Researcher: The target is a bacterial nucleotidyltransferase domain-containing protein.

Target sequence: MLSETDQQIVNRFKGLLHEQGVPVEDLIVFGSRARGDAETDSDLDILIVVSRKDKEVVRIVDHCAWEIGFNESIIIQPVVMTHQQAYESPERVSLLMQAVREEGVHV

Starting nanobody, numbered sequentially along its chain: QVQLQESGGGLVEAGGSLRLSCLGSGLGFDFVVMGWFRQAPGKEREFVASINLITGRTNYADSVKGRFTISRDNAKNTVYLQMSSLKPEDTAVYYCAGRDEGNNRVWGQGTQVTVSS

In silico complex, binder last:
Amino acid sequence: MLSETDQQIVNRFKGLLHEQGVPVEDLIVFGSRARGDAETDSDLDILIVVSRKDKEVVRIVDHCAWEIGFNESIIIQPVVMTHQQAYESPERVSLLMQAVREEGVHV
Amino acid sequence: QVQLQESGGGLVEAGGSLRLSCLGSGLGFDFVVMGWFRQAPGKEREFVASINLITGRTNYADSVKGRFTISRDNAKNTVYLQMSSLKPEDTAVYYCAGRDEGNNRVWGQGTQVTVSS
Repeated sequence: MLSETDQQIVNRFKGLLHEQGVPVEDLIVFGSRARGDAETDSDLDILIVVSRKDKEVVRIVDHCAWEIGFNESIIIQPVVMTHQQAYESPERVSLLMQAVREEGVHV
Repeated sequence: QVQLQESGGGLVEAGGSLRLSCLGSGLGFDFVVMGWFRQAPGKEREFVASINLITGRTNYADSVKGRFTISRDNAKNTVYLQMSSLKPEDTAVYYCAGRDEGNNRVWGQGTQVTVSS
């Protein structure tokens, strides 16, 4: 369960990604903030599923994460995947994607 | 060791202005974001303003939008906070902060701003 504060942070991050032209298909928070057992300084782990992934998209996501994370006094740990990587390829059985399936919060 | 030092705080009447400065020094001064936080007595430290040192983009807390302006001096390792139309609720210790690509955060010592009614 995301806290109200975490939902606001994610909304600001999502808005900035959109403003900067990142082709987001889905955003999924996972890890301690999704489970509801996060401490104040816990990282915000978030999977960004994009329709197109290249070096520029990854760079923009990193910059957005740095900016929002600074403003909100947390560390945002983004992971960028295409739809195929997340749902249709061997990565779908990774430990990361298992955590996303078991505890992920779609935002 | 990277260090941040604030200056420019003081006592000012409501409606007045102050400019805070944050001087960075030390090896490895490669912040990607710098900004200001504040802490009033008995309250948690809160975000005030930030500037992305790569893109120049600024961000402000809603409570200060239109009254405060963050800027930087490219020729110096300095970030400024121009505060205008100050209110008693702006009274706080103001802290400069910076964050590098490795997610290391550095805090300044803080400077007191007191706004009298």

Modeller: All structures and binding effects discussed here are predicted by computation, and none is measured.

Researcher: What does R105I do? In the nanobody's CDR3, R105 rests against the target's F70 and hydrogen-bonds to its backbone.

Modeller: The mutant is predicted to bind better and becomes the reference, the design to beat. I105 gives up the hydrogen bond but keeps the contact with F70. A hydrophobic side chain probably suits that aromatic ring better than a charged one.

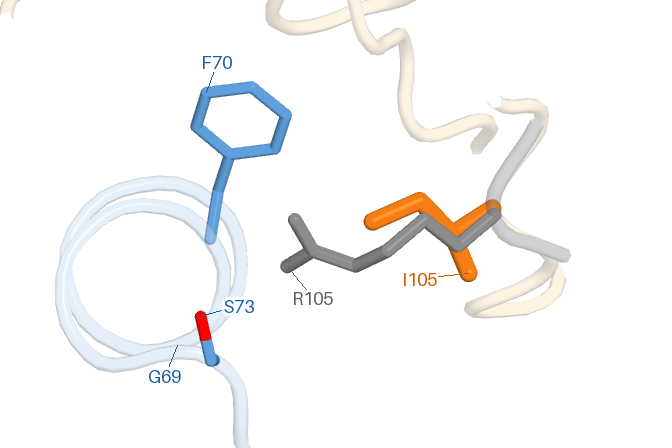
R105I near the target's G69, F70 and S73, with the old side chain gray, the new one orange and target residues blue. The close-ups each come from a single predicted structure, whose polar contacts are dashed; only those that persist from model to model count as bonds in the text.

Researcher: What about R57N in CDR2? R57 lies against the target's L16 and E67, forming a salt bridge with the latter.

Modeller: Computed binding goes down sharply, with no reliable placement of the nanobody. Asparagine is short and neutral, so it presumably cannot replace arginine's reach or its pairing with the acid.

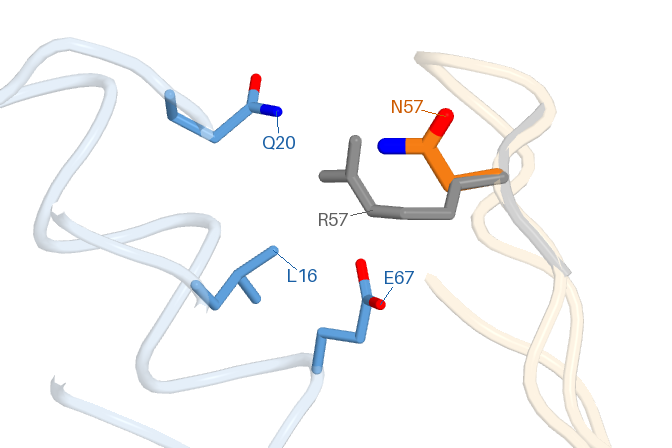
R57N laid onto the reference pose, with the target's L16, Q20 and E67.

Researcher: Also in CDR2, I54 touches the target's H63. How does I54L fare?

Modeller: Predicted binding is about the same, so I54 stays. Leucine also meets H63, suggesting that this contact tolerates either branching pattern.

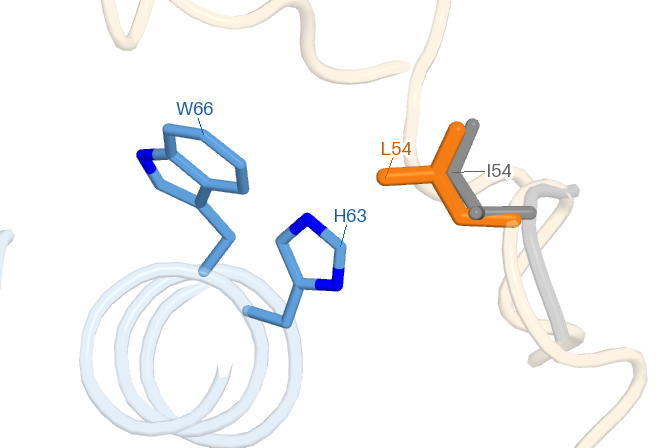
I54L beside the target's H63 and W66.

Researcher: And N103R? This CDR3 asparagine sits against I75, on a target strand.

Modeller: Computed binding hardly moves, and N103 is retained. The arginine keeps the I75 contact and adds a salt bridge to the target's D43, while the nanobody's R99 loses its hydrogen bond to the backbone of target I74. The gain and loss may cancel.

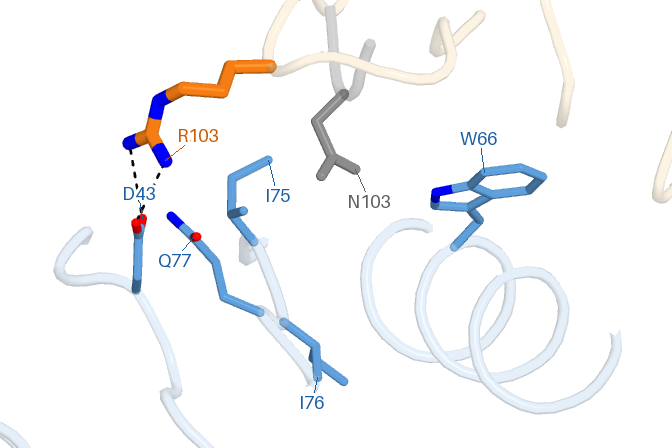
N103R with the target's D43, W66, I75, I76 and Q77.

Researcher: V33 in CDR1 contacts the target's F70. What happens with V33K?

Modeller: It is expected to be a much weaker binder, and its binding geometry is uncertain. Lysine likely brings a charge into a nonpolar contact, where giving up its surrounding water is costly.

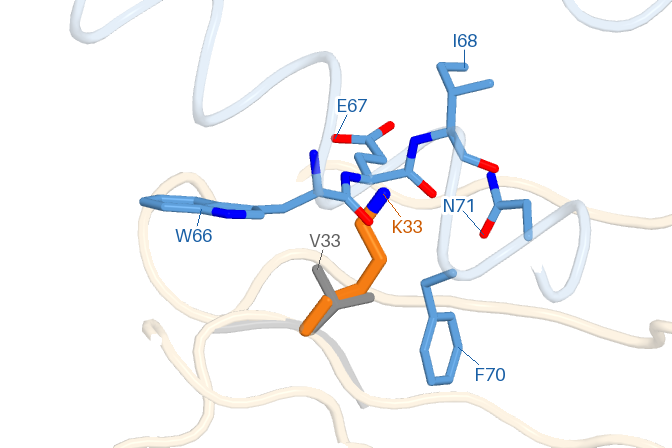
V33K laid onto the reference pose, with the target's W66, E67, I68, F70 and N71.

Researcher: How about R57I, replacing the arginine that touches the target's L16 and pairs with E67?

Modeller: That mutant is predicted to bind far worse, and no dependable complex emerges. Isoleucine could in principle suit a leucine neighbour, but it offers the glutamate nothing, which may be the larger consideration.

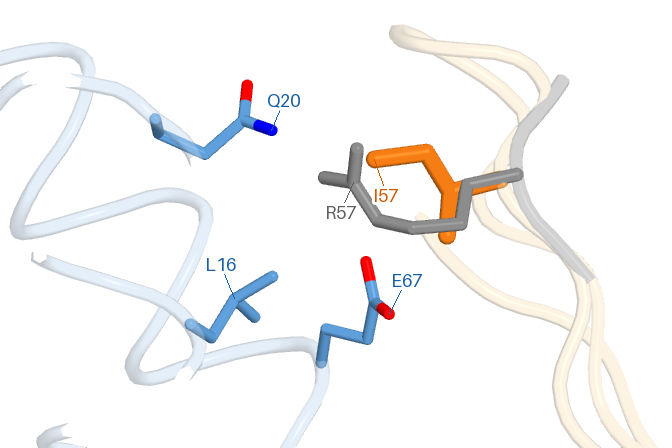
R57I laid onto the reference pose, with the target's L16, Q20 and E67.

Researcher: S50 in CDR2 touches the target's F70 and hydrogen-bonds to N71. What does S50G do?

Modeller: Computed binding falls steeply, leaving the pose unresolved. Glycine removes the hydroxyl and the small surface serine presents to the ring. Either could matter, as could the added backbone flexibility.

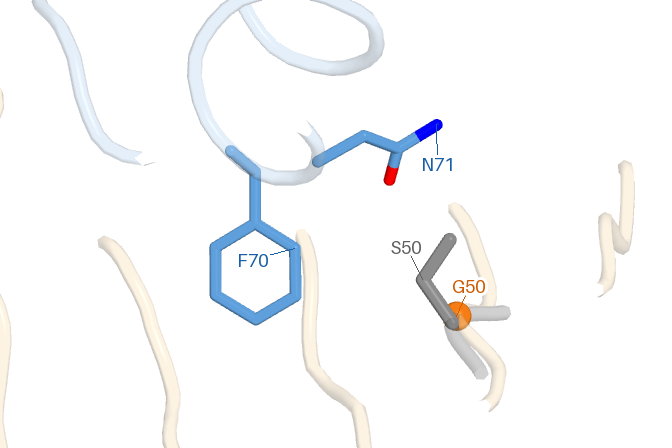
S50G near the target's F70 and N71.

Researcher: G35 in CDR1 only grazes the target's F70. What about G35L?

Modeller: The prediction is a far weaker binder with no settled position on the target. The absence of a side chain here may be what leaves room for F70, and leucine would crowd that space.

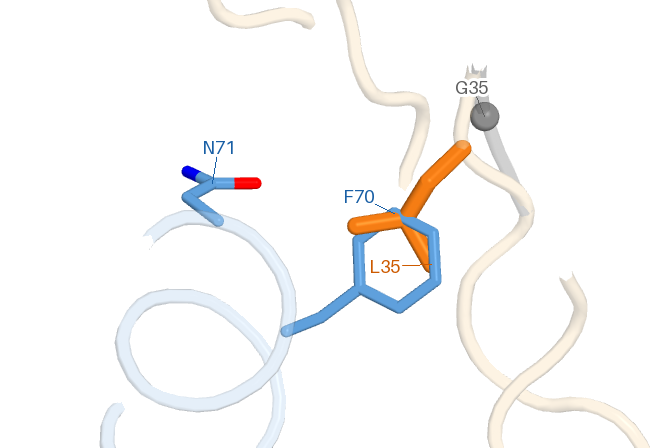
G35L laid onto the reference pose, with the target's F70 and N71.

Researcher: In CDR3, R99 lies against the target's F70 and hydrogen-bonds to the backbone of G69 and I74. How does R99Q compare?

Modeller: Computed binding goes up, making R105I/R99Q the reference. Q99 still touches F70 but lacks those hydrogen bonds, so the contacts alone do not explain the gain. A neutral side chain may be easier to bury beside the ring.

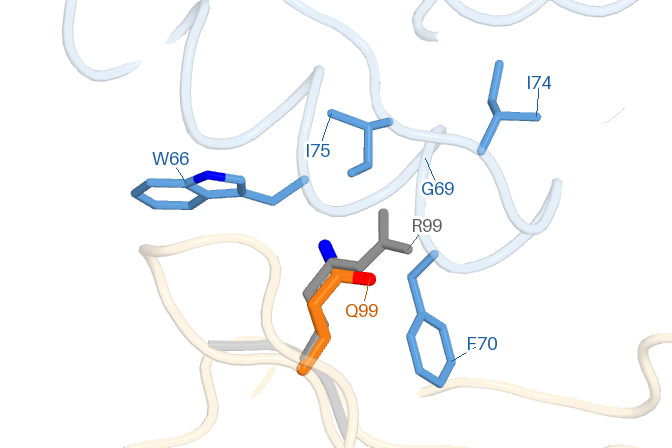
R99Q with the target's W66, G69, F70, I74 and I75.

Researcher: In this reference, R57 touches the target's L16 and forms salt bridges with E19 and E67. What does R57K give?

Modeller: It is predicted to bind much worse, without a trustworthy pose. Since lysine keeps the positive charge, charge alone seems insufficient. Arginine's longer reach and its flat guanidinium group, which donates hydrogen bonds in several directions, are probably important.

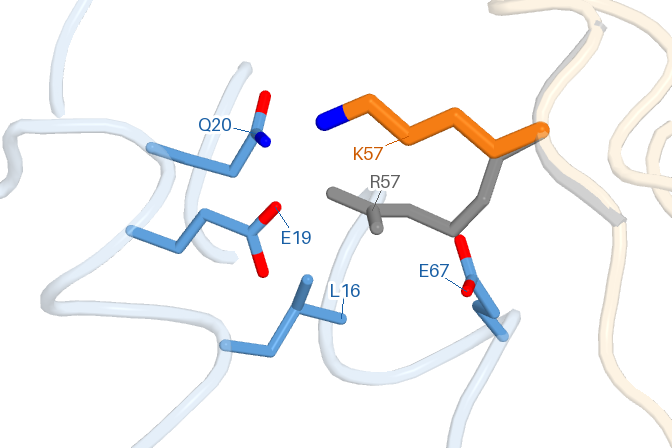
R57K laid onto the reference pose, with the target's L16, E19, Q20 and E67.

Researcher: And R57L, at that same position among the target's L16, E19 and E67?

Modeller: Computed binding drops a long way, and the docking is again uncertain. Leucine cannot form salt bridges. Together with the asparagine, isoleucine and lysine mutants, this points to a specific need for arginine.

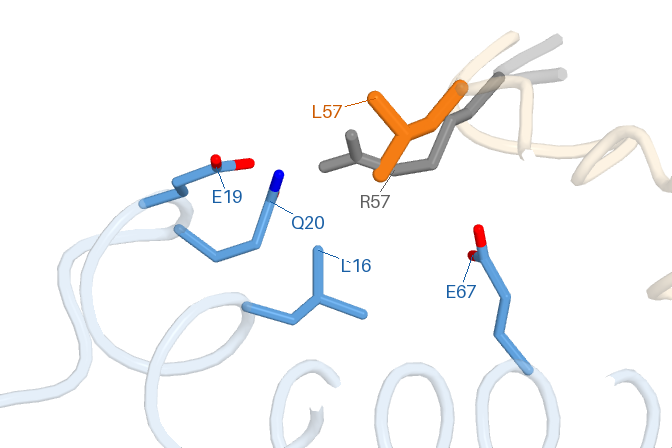
R57L near the target's L16, E19, Q20 and E67.

Researcher: The nanobody's V33 now contacts both W66 and F70 on the target helix. What about V33L?

Modeller: This is expected to be a weaker binder, so valine stays. L33 keeps both aromatic contacts and reaches the target's E67, but the nanobody's V32 comes away from W66 and its I54 from H63. Leucine's forked end may fit awkwardly and displace neighbouring contacts.

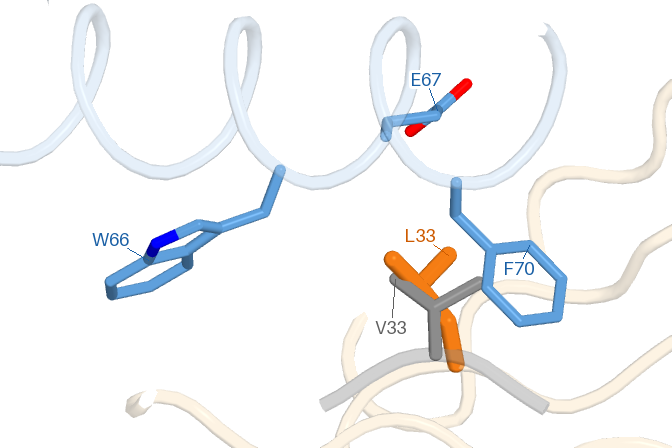
V33L against the target's W66, E67 and F70.

Researcher: What does G35L do with Q99 in place? The glycine still makes only glancing contact with the target's F70.

Modeller: Once more the mutant is predicted to bind far worse, with no credible docked arrangement. The change at nanobody position 99 apparently makes no room for a leucine here.

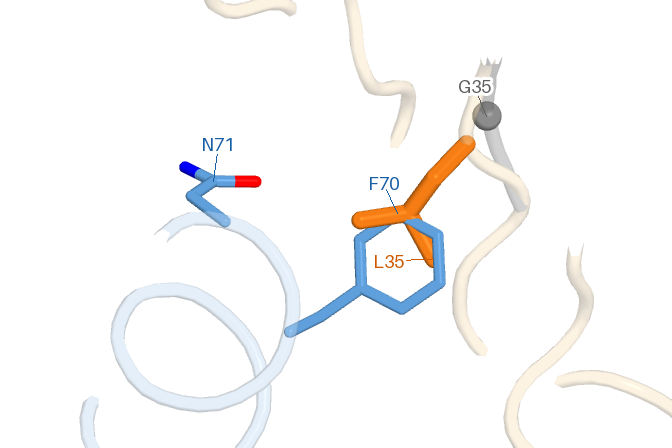
G35L laid onto the pose of the Q99 reference, with the target's F70 and N71.

Researcher: N52 in CDR2 hydrogen-bonds to the target's E67. How does N52I fare?

Modeller: Predicted binding is essentially unchanged, and N52 remains. Isoleucine rests against E67 without the hydrogen bond, and the nanobody's I54 loses touch with target H63. The new packing may make up for those losses.

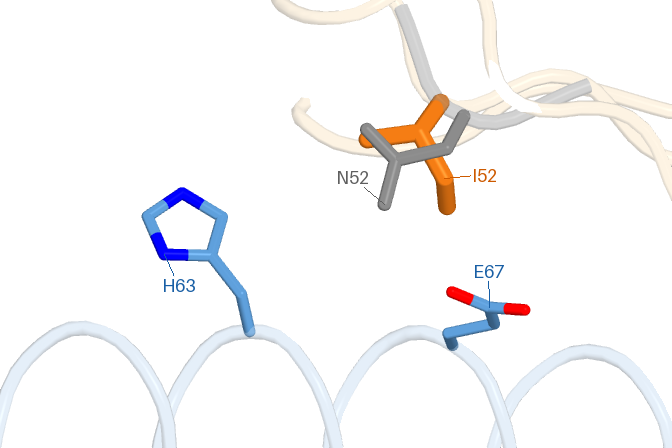
N52I beside the target's H63 and E67.

Researcher: What about G35Q, putting a polar side chain where glycine just brushes the target's F70?

Modeller: Computed binding goes down heavily, and the complex cannot be placed reliably. Polar glutamine and nonpolar leucine behave alike here, which suggests that the problem is bulk.

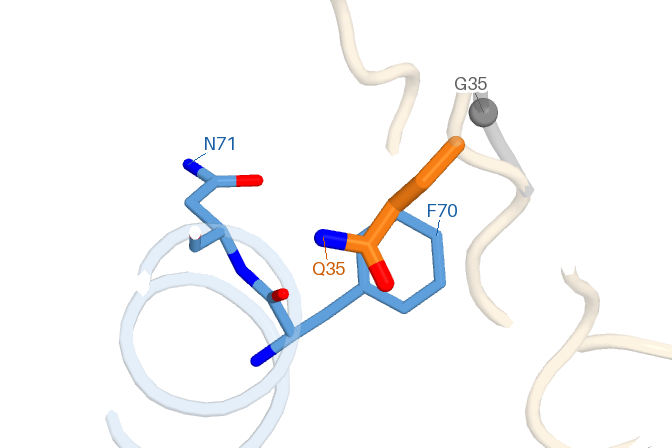
G35Q laid onto the reference pose, with the target's F70 and N71.

Researcher: The nanobody's Q99 sits against the target's F70. What happens with Q99W?

Modeller: It is predicted to bind about as well, so Q99 is kept. Tryptophan spreads across the target's W66, G69, F70 and I75. The nanobody's framework residue F47 gains contact with F70, while its I105 loses it. The large ring seems to redistribute the packing without improving it overall.

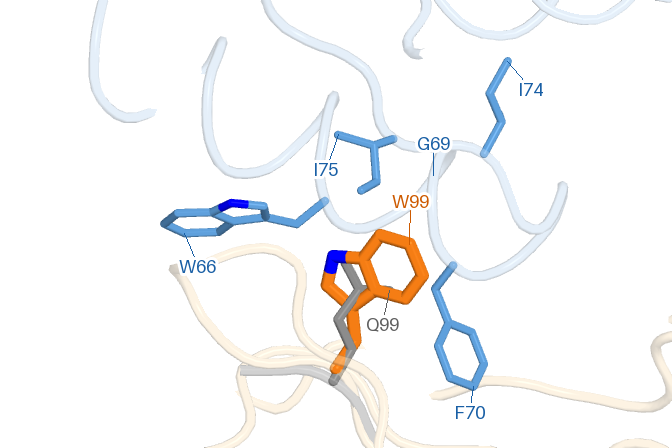
Q99W with the target's W66, G69, F70, I74 and I75.

Researcher: N59 in CDR2 hydrogen-bonds to the target's E67. What does N59K do?

Modeller: The mutant is predicted to bind worse and is set aside. K59 forms no salt bridge with E67 and only skims the target's N71. It likely sacrifices a hydrogen bond without placing its charge anywhere useful.

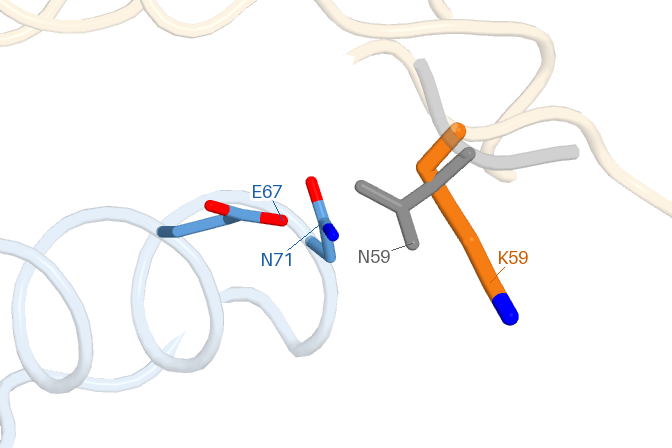
N59K near the target's E67 and N71.

Researcher: And V33M, replacing the valine that lies against the target's W66 and F70?

Modeller: It is expected to be a stronger binder and becomes the reference. M33 touches W66, E67 and F70, as leucine did, but the nanobody's V32 and I54 keep their contacts. Methionine's flexible, unbranched and uncharged chain probably fits the space better than leucine or lysine.

The surroundings shift too. The nanobody's N52 gains a hydrogen bond to H63 and packing against E67, and its T55 meets H63. Meanwhile its R57 loses the salt bridge to E19, N59 its hydrogen bond to E67, and I105 its contact with F70.

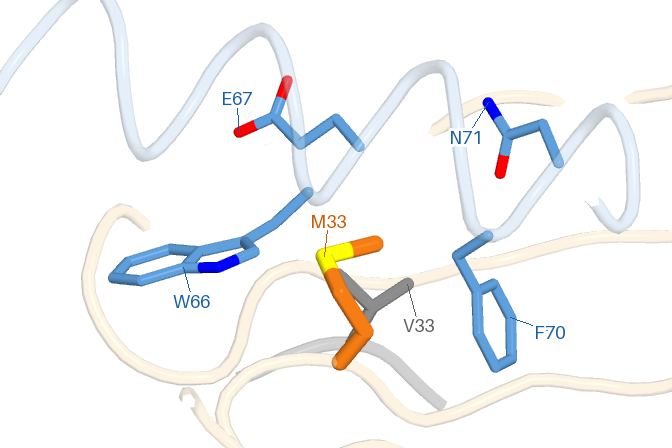
V33M against the target's W66, E67, F70 and N71.

Researcher: Which design is best overall?

Modeller: V33M/R99Q/R105I, which is predicted to bind far better than the starting nanobody and has a confidently modelled interface.

Final sequence: QVQLQESGGGLVEAGGSLRLSCLGSGLGFDFVMMGWFRQAPGKEREFVASINLITGRTNYADSVKGRFTISRDNAKNTVYLQMSSLKPEDTAVYYCAGQDEGNNIVWGQGTQVTVSS

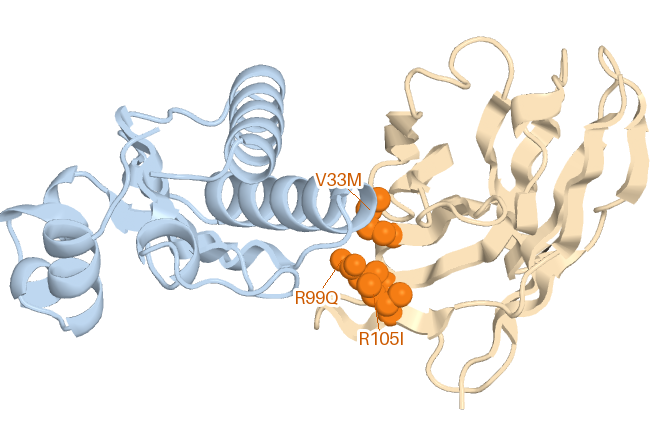
The whole final complex, with the target pale blue, the nanobody pale orange and the side chains that differ from the start as orange spheres.

Researcher: What does this target want from a binder?

Modeller: The predictions favor a close, uncharged fit around the helical face bearing the target's W66 and F70. The nanobody's M33, F37, S50, A97 and Q99 surround F70, while its V32, M33 and E101 meet W66. Methionine is the preferred residue among those tried at 33. Glutamine and tryptophan do about equally well at 99, and isoleucine is preferred to arginine at 105, although its own contact with F70 does not survive in the final model.

Alongside that patch, they favor precisely placed polar groups. Keep the nanobody's R57, which in the final model forms a salt bridge with the target's E67 and hydrogen-bonds to Q20. Keep S50 for its hydrogen bond to the target's N71, and glycine at 35, apparently for the space it leaves. Nanobody positions 52, 54 and 103 tolerate the substitutions tried, with no predicted gain.

The models argue against bulk at 35, lysine or leucine at 33, lysine at 59, and replacing R57 even with another positive residue. They also caution against judging a mutation by its new contacts alone, since an added salt bridge or a larger ring can come at the expense of contacts elsewhere.